# Refining a Nanobody Against the Bacterial Toxin HicA

Target, toxin HicA: MGKKEKILEQARRNPQGLSFDDFESLLLLCRWELKRQRGSHRFWYSPNKYRISIQPMKDGKAKAYQVKQFLETYDRENG

Starting nanobody, numbered sequentially from its first residue: DVQLVESGGGLVQAGGSLGLSCAASGTIDNVFRVGWYRQAPGKQREMVATSKLEIVITYADSAKGRFTISRDNAKNTVYLQMNSLKPEDTAVYYCNYRLVGLSDENNDYWGQGTQVTVSS

Predicted starting complex, target first:
Amino acid sequence: MGKKEKILEQARRNPQGLSFDDFESLLLLCRWELKRQRGSHRFWYSPNKYRISIQPMKDGKAKAYQVKQFLETYDRENG
Amino acid sequence: DVQLVESGGGLVQAGGSLGLSCAASGTIDNVFRVGWYRQAPGKQREMVATSKLEIVITYADSAKGRFTISRDNAKNTVYLQMNSLKPEDTAVYYCNYRLVGLSDENNDYWGQGTQVTVSS
Repeated sequence: MGKKEKILEQARRNPQGLSFDDFESLLLLCRWELKRQRGSHRFWYSPNKYRISIQPMKDGKAKAYQVKQFLETYDRENG
Repeated sequence: DVQLVESGGGLVQAGGSLGLSCAASGTIDNVFRVGWYRQAPGKQREMVATSKLEIVITYADSAKGRFTISRDNAKNTVYLQMNSLKPEDTAVYYCNYRLVGLSDENNDYWGQGTQVTVSS
């Protein structure tokens, strides 16, 4: 199982437990592009140019709803 | 496997400058973050500068305005330009590559370190 598939599985199973670094690693592995940072917000673009805005929680974890937003977009674009 | 070799350390007078280099060799794919860390005797290793996802650059407060991280991807080399050095900057400096992957897996690679000594 490759790195992308491992992180993707964790994101689907437990989005609340995914670290922000793992989330951004997943985006990179899925060929999304980080285009801009404003404060704590990072703007990532999918291959089909759908934009999400993400930011870490204080404890360094990803926000579950942002992970779910990514998964929904990823599934639509690759499904 | 990734191997990292730091160079450029040495003895310098306060107010002086040093440029550190970190040459990476081996299989280098999907770099998530590169960085410089330092450890003074009796202290914990601390971040000095990192470059994450190529556009997210962070400096420790002690380094801001004096130190500059840069990288040359064609040479697989990371640099730290240190200006206006102070005795407090005396430490062993380590470079770090973190490859993309799960944070609970070992994706961090470290050099052996290069000594920087700043005399007053």

The structures here are computed, and so is every outcome, which rests on how a prediction model rates the interface; no experiment has confirmed any of it.

## Trial 1: arginine in place of Phe32, glutamine in place of Leu99

With arginine in place of Phe32 and glutamine in place of Leu99, computed binding goes down, and the starting design remains the running best. Phe32, in the binder's first loop (CDR1), lies against target residues Asp21, Glu24 and Ser25. Leu99, in the third loop (CDR3), only grazes target Lys3. The model finds no reliable placement for the double variant, so its contacts cannot explain the drop. Opposite charge near Asp21 and Glu24 is evidently not enough to rescue the pair, and the two mutations cannot be judged separately.

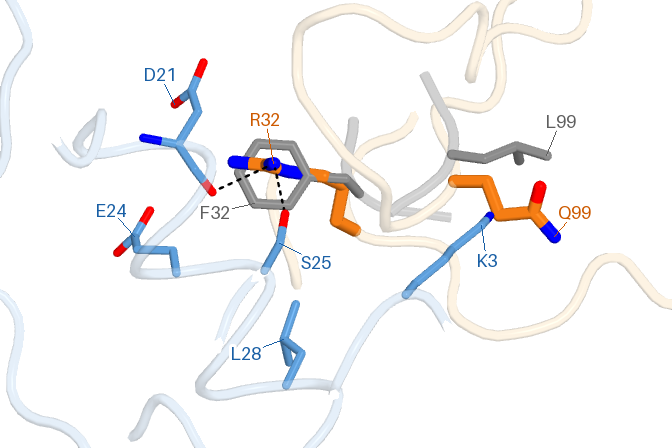
Arginine in place of Phe32 and glutamine in place of Leu99, with the old side chains gray, the new ones orange, and target residues including Asp21, Glu24 and Lys3 blue. Each close-up shows one of several predicted models, with close polar atoms joined by dashes; the discussion ignores those that don't recur across predictions.

## Trial 2: leucine in place of Phe32

Leucine in place of Phe32 makes the modelled interaction stronger, and the mutation is carried forward. Leu32 still rests on target Asp21 and Glu24 but gives up Ser25. Elsewhere, binder Ile55 reaches target Arg36, Val100 reaches Leu28, and the backbone of Gly101 hydrogen-bonds to Ser25, while Leu53 leaves Glu24. Perhaps the smaller side chain, still nonpolar, lets the neighbouring loops settle closer, though the contacts only hint at this.

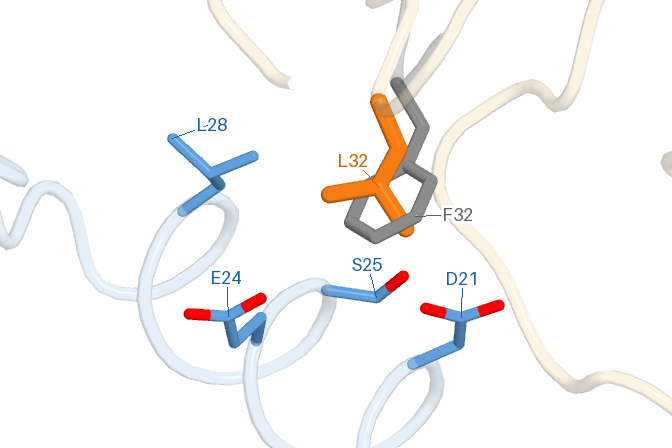
Leucine in place of Phe32, near target residues Asp21, Glu24, Ser25 and Leu28.

## Trial 3: histidine in place of Ile55

Histidine in place of Ile55 sends computed binding down, so isoleucine stays. Ile55, in the second loop (CDR2), lies along target Leu34, Lys35 and Arg36. His55 trades that packing for a hydrogen bond to the backbone of Leu34. Binder Leu102 also gains contact with target Lys6, which does not make up the difference. The likely reason is that a more polar side chain gives up nonpolar contact that one hydrogen bond does not repay.

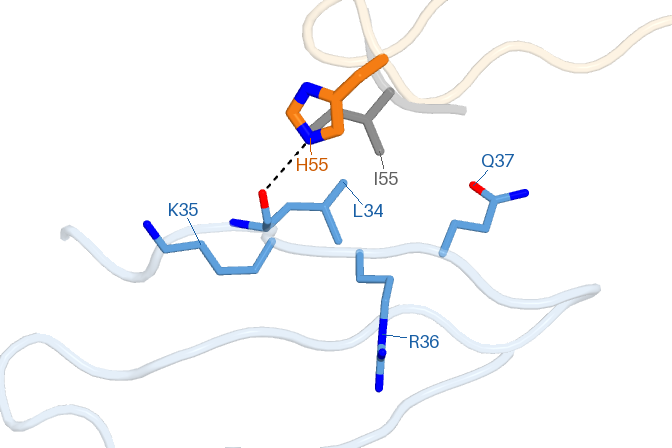
Histidine in place of Ile55, near target residues Leu34, Lys35, Arg36 and Gln37.

## Trial 4: threonine in place of Ser103, aspartate in place of Glu105

Threonine in place of Ser103, together with aspartate in place of Glu105, raises computed binding, and both mutations join the running best. These CDR3 residues keep their roles: Thr103 retains its hydrogen bonds to target Ser19 and Asp22, including one from its backbone to Asp22, and Asp105 retains the salt bridge with target Lys6. Nearby, binder Leu102 exchanges Gln10 for Lys6, and Val100 leaves Leu28. Both replacements conserve the chemistry, but the contacts do not show where the gain comes from, nor which mutation supplies it.

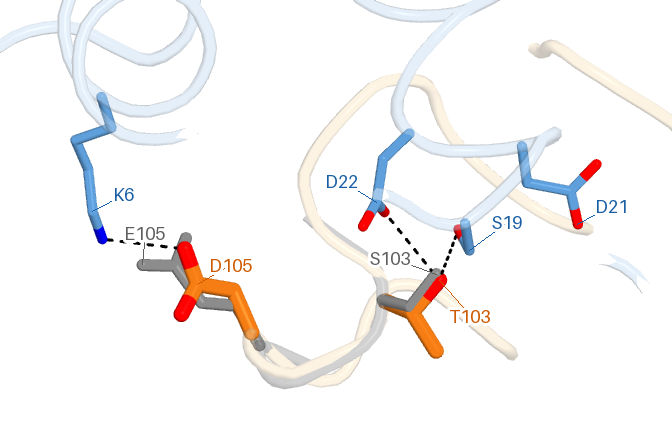
Threonine in place of Ser103 and aspartate in place of Glu105, near target residues Lys6, Ser19, Asp21 and Asp22.

## Trial 5: aspartate in place of Leu53

Putting aspartate in place of Leu53 weakens the modelled interaction, and leucine is kept. Leu53, in CDR2, sits on target Leu28, Leu34 and Trp44, a largely greasy patch. Asp53 makes no lasting contact with the target, and neighbouring Lys52 loses its salt bridge with target Asp21, despite new packing on Glu24 and Leu34. A charged side chain is probably a poor match for this nonpolar surface.

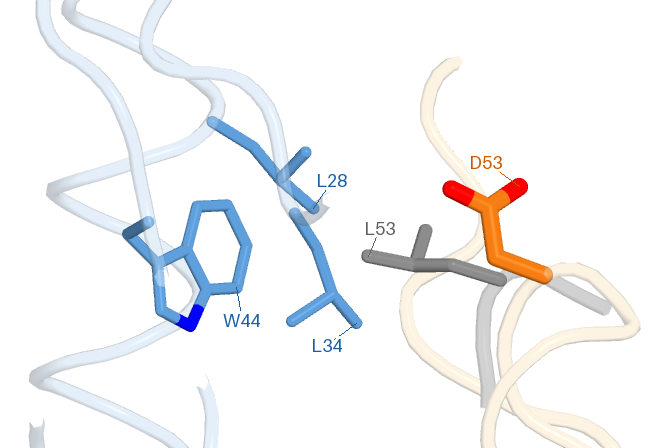
Aspartate in place of Leu53, near target residues Leu28, Leu34 and Trp44.

## Trial 6: aspartate in place of Val56

Aspartate in place of Val56 also brings computed binding down; the running best is unchanged. Val56, in CDR2, packs against target Gln37 and Arg42. Asp56 forms a salt bridge with Arg42, an apparently sensible pairing, but loses Gln37. Farther away, binder Arg98 lets go of its salt bridge with target Asp21. The new charge pair may simply not repay what is lost around it.

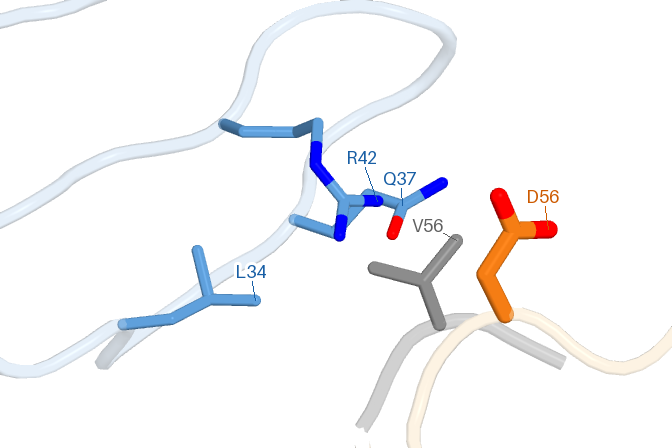
Aspartate in place of Val56, near target residues Leu34, Gln37 and Arg42.

## Trial 7: methionine in place of Leu53, tyrosine in place of Asp105

With methionine in place of Leu53 and tyrosine in place of Asp105, the modelled interaction gets weaker, and neither mutation is kept. Met53 holds on to target Leu28, Leu34 and Trp44, as leucine did. Tyr105, however, has no negative charge to pair with target Lys6 and merely brushes it. Binder Arg98 also loses its salt bridge with Asp21. The missing charge at 105 is a plausible cause, but the methionine cannot be cleared while the two are combined.

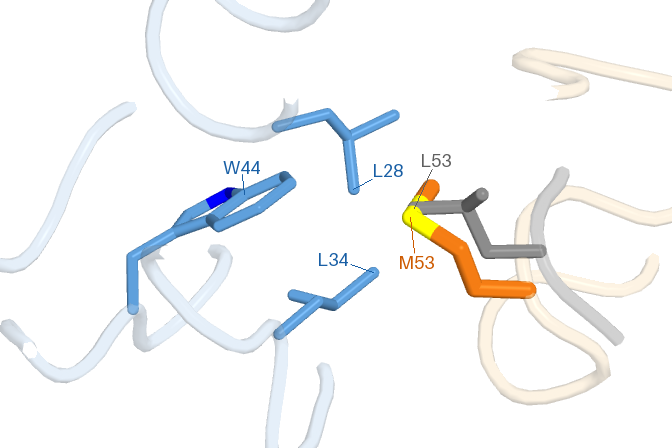
Methionine in place of Leu53, near target residues Leu28, Leu34 and Trp44.

## Trial 8: histidine in place of Val100

Histidine in place of Val100 makes computed binding fall steeply, and valine remains. Val100, in CDR3, packs on target Ser25 and Leu29 while its backbone hydrogen-bonds to Lys3. For His100 the model offers no dependable pose, so the fate of those contacts is unknown. A bulkier, more polar side chain may be hard to fit here, but that is only an inference.

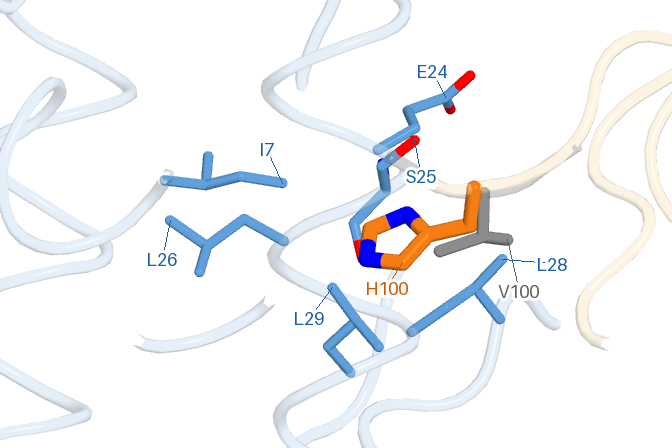
Histidine in place of Val100, laid onto the earlier design's pose near target residues including Ser25, Leu28 and Leu29.

## Trial 9: serine in place of Gly101

Serine in place of Gly101 produces another large drop in computed binding, so glycine stays. Gly101 has no side chain; its contribution in CDR3 is a hydrogen bond from its backbone to target Ser25. The variant has no trustworthy placement, leaving the cause open. Even a small side chain may disturb the loop.

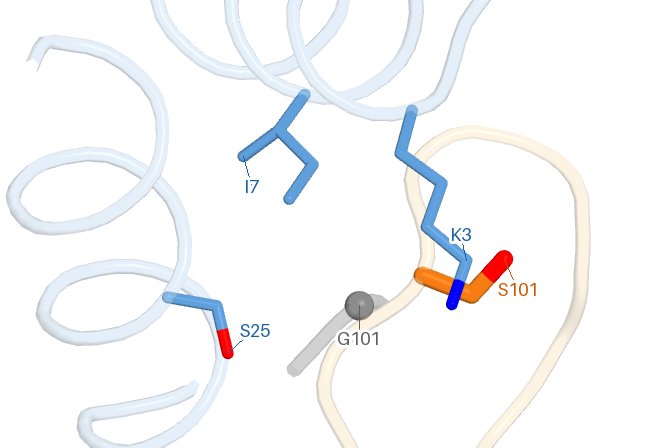
Serine in place of Gly101, laid onto the earlier design's pose near target residues Lys3, Ile7 and Ser25.

## Trial 10: arginine in place of Gly101

Computed binding goes down sharply with arginine in place of Gly101, and the running best again stands. The residue replaced is the same glycine, with its backbone hydrogen bond to target Ser25. Here too the model cannot place the variant with confidence. Arginine is long and charged, and target Lys3 nearby is also positive, so both bulk and repulsion are possible reasons.

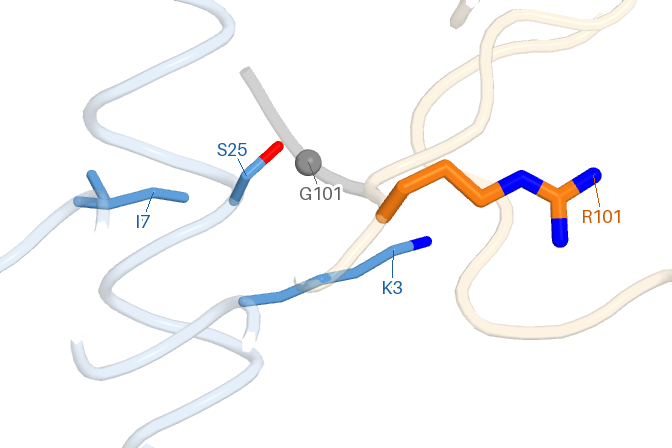
Arginine in place of Gly101, laid onto the earlier design's pose near target residues Lys3, Ile7 and Ser25.

## Trial 11: leucine in place of Asp105

Leucine in place of Asp105 weakens the modelled interaction, and aspartate is retained. The salt bridge with target Lys6 disappears, leaving Leu105 with only slight contact there. Binder Leu102 picks up target Gln10, without offsetting the loss. With this mutation on its own, the inference is clearer than before: a nonpolar side chain cannot replace the negative charge facing Lys6.

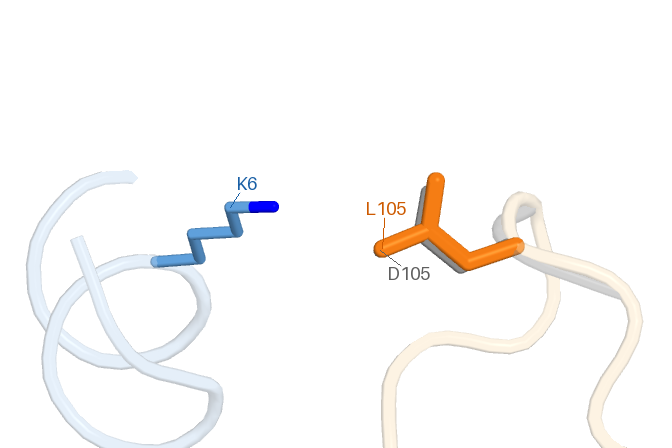
Leucine in place of Asp105, near target residue Lys6.

## Trial 12: alanine in place of Val100

Alanine in place of Val100 sends computed binding up, and it becomes part of the running best. Ala100 keeps the backbone hydrogen bond to target Lys3 and the packing on Ser25 and Leu29. Binder Asn30, in CDR1, now touches target Leu28 and Leu29, and Ile55 touches Lys35. Against that, Arg98 loses salt bridges with Asp21 and Asp22, and Thr103 its hydrogen bond to Ser19. A smaller side chain may let the surfaces fit better, though the contacts pull both ways.

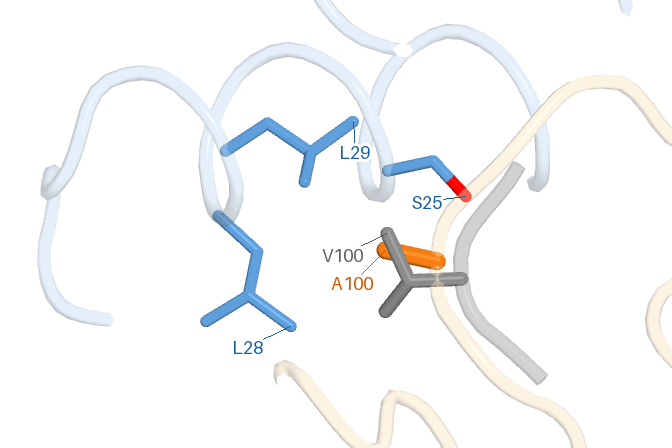
Alanine in place of Val100, near target residues Ser25, Leu28 and Leu29.

## Trial 13: phenylalanine in place of Ile55, isoleucine in place of Leu102

Phenylalanine in place of Ile55, paired with isoleucine in place of Leu102, lowers computed binding, and both are set aside. Phe55 keeps target Leu34, Lys35 and Arg36 and adds Gln37. Ile102, in CDR3, stays on Ile7 and gains Lys6 but gives up Gln10 and Asp22. The altered packing at 102 may matter, yet the pairing leaves the responsible mutation unidentified.

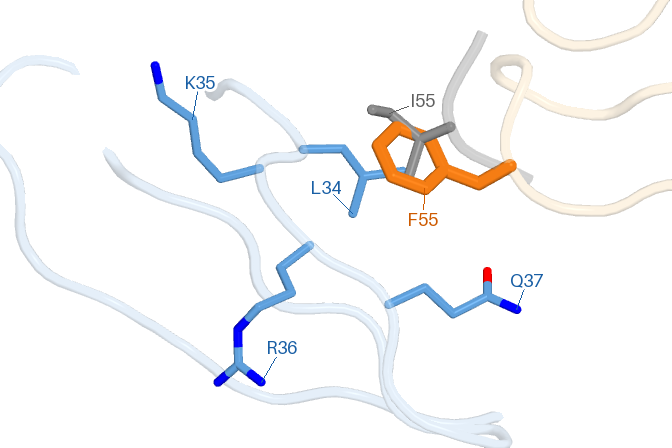
Phenylalanine in place of Ile55, near target residues Leu34, Lys35, Arg36 and Gln37.

## Trial 14: serine in place of Asn30

Serine in place of Asn30 leaves computed binding essentially level, and asparagine stays in the running best. Ser30 still meets target Leu28 but no longer Leu29, while binder Arg98 regains a salt bridge with Asp22. These small changes may offset each other; either small polar residue appears tolerable.

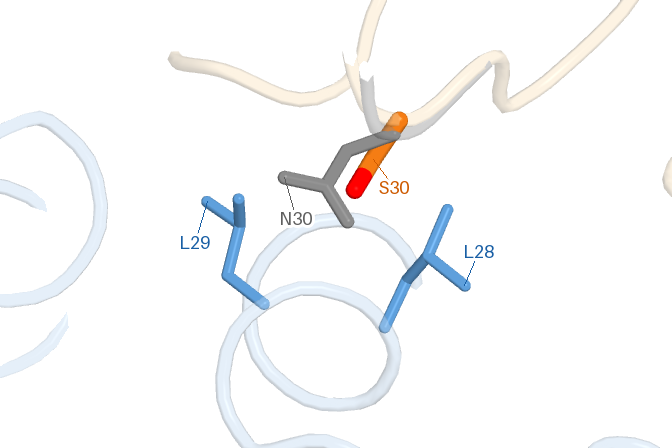
Serine in place of Asn30, near target residues Leu28 and Leu29.

## Trial 15: asparagine in place of Gly101

Asparagine in place of Gly101 greatly weakens the modelled interaction, so it is not adopted. The backbone hydrogen bond to target Ser25 is gone, and Asn101 has only fleeting contact with Lys3 and Leu29. The disruption spreads: Ala100 loses its backbone hydrogen bond to Lys3, Leu102 leaves Asp22, and Asn30 leaves Leu28. A regained salt bridge between binder Arg98 and target Asp21 does not compensate. The added side chain probably upsets the loop's fit.

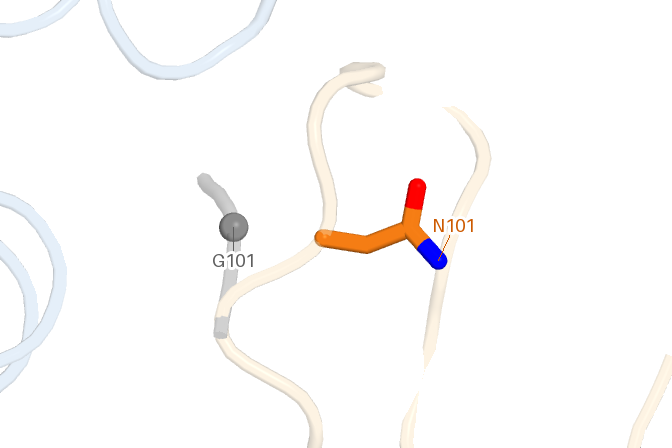
Asparagine in place of Gly101, with the old binder laid onto the new pose and no target residue close enough to be drawn.

## Trial 16: threonine in place of Ile55

With threonine in place of Ile55, computed binding goes down, and isoleucine holds its place. Thr55 still packs on target Leu34 and Arg36 but loses Lys35. Threonine is smaller and more polar than isoleucine, which probably leaves less nonpolar contact with this strand.

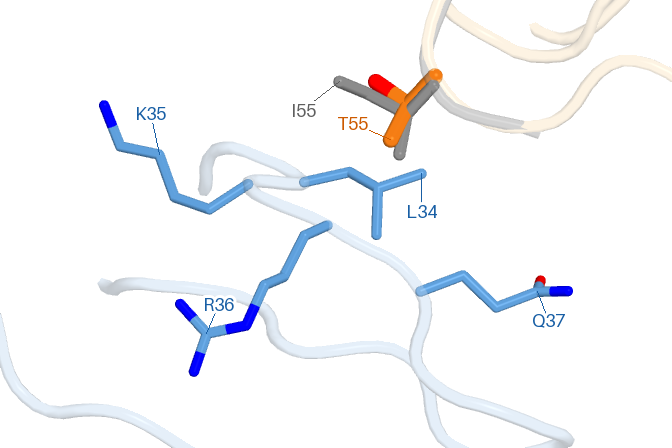
Threonine in place of Ile55, near target residues Leu34, Lys35, Arg36 and Gln37.

## Trial 17: threonine in place of Gly101

Threonine in place of Gly101 makes the modelled interaction weaker, though not as drastically as the other replacements there, and glycine is kept. Thr101 packs on target Lys3, but the backbone hydrogen bond to Ser25 is lost. So are the hydrogen bonds to Lys3 from the backbone of Ala100 and from Asn107. Binder Arg98 regains its salt bridge with Asp21. The new side chain's own contact seems a poor exchange for that network.

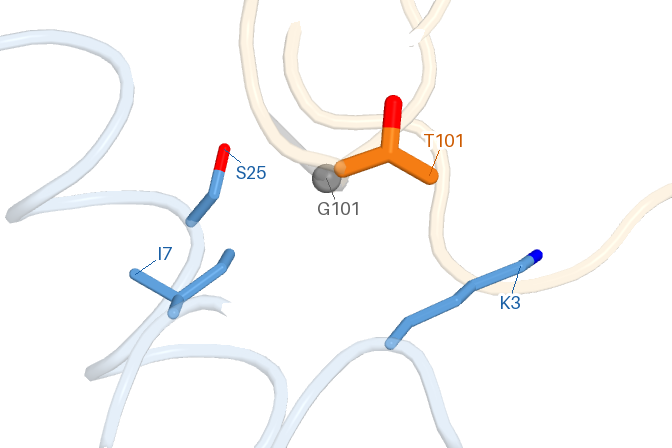
Threonine in place of Gly101, near target residues Lys3, Ile7 and Ser25.

## The resulting design

The overall best is the design from Trial 12, carrying Leu32, Ala100, Thr103 and Asp105. Its computed binding is far better than the starting design's, and its predicted interface is confident.

Final nanobody: DVQLVESGGGLVQAGGSLGLSCAASGTIDNVLRVGWYRQAPGKQREMVATSKLEIVITYADSAKGRFTISRDNAKNTVYLQMNSLKPEDTAVYYCNYRLAGLTDDNNDYWGQGTQVTVSS

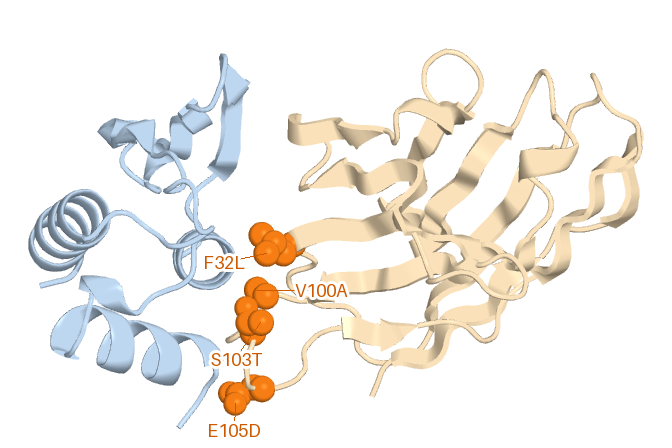
The whole final complex, with the target pale blue, the binder pale orange, and the side chains that differ from the start shown as orange spheres.

## What this target wants from a binder

The predictions favor a nonpolar CDR2 surface against the target's Leu28, Leu34 and Trp44. Leucine suits position 53 and aspartate does not; methionine keeps the contacts but was tried only in company. At 55, isoleucine is preferred to histidine or threonine, while phenylalanine remains uncertain because Leu102 changed with it. At 56, valine outranks aspartate even though the acid pairs with target Arg42.

In CDR1, leucine at 32 is favored over phenylalanine, and position 30 accepts asparagine or serine. Binder Arg33 and Lys52 face the acidic Asp21 and Glu24 in the final model, a sensible charge match, though neither was varied.

CDR3 calls for compactness and a well-placed charge. Position 100 favors alanine over valine, and histidine fares badly. Position 101 should stay glycine: serine, arginine, asparagine and threonine all lower computed binding, and their ranking does not follow size alone. Position 105 wants an acid opposite target Lys6; aspartate is in the best design, but its advantage over glutamate is not separated from that of threonine at 103.

The broader lesson is to avoid polar or charged groups against the nonpolar patch, side chains at 101, and the loss of the acid at 105. A new contact is no guarantee of a better prediction when it costs the contacts around it.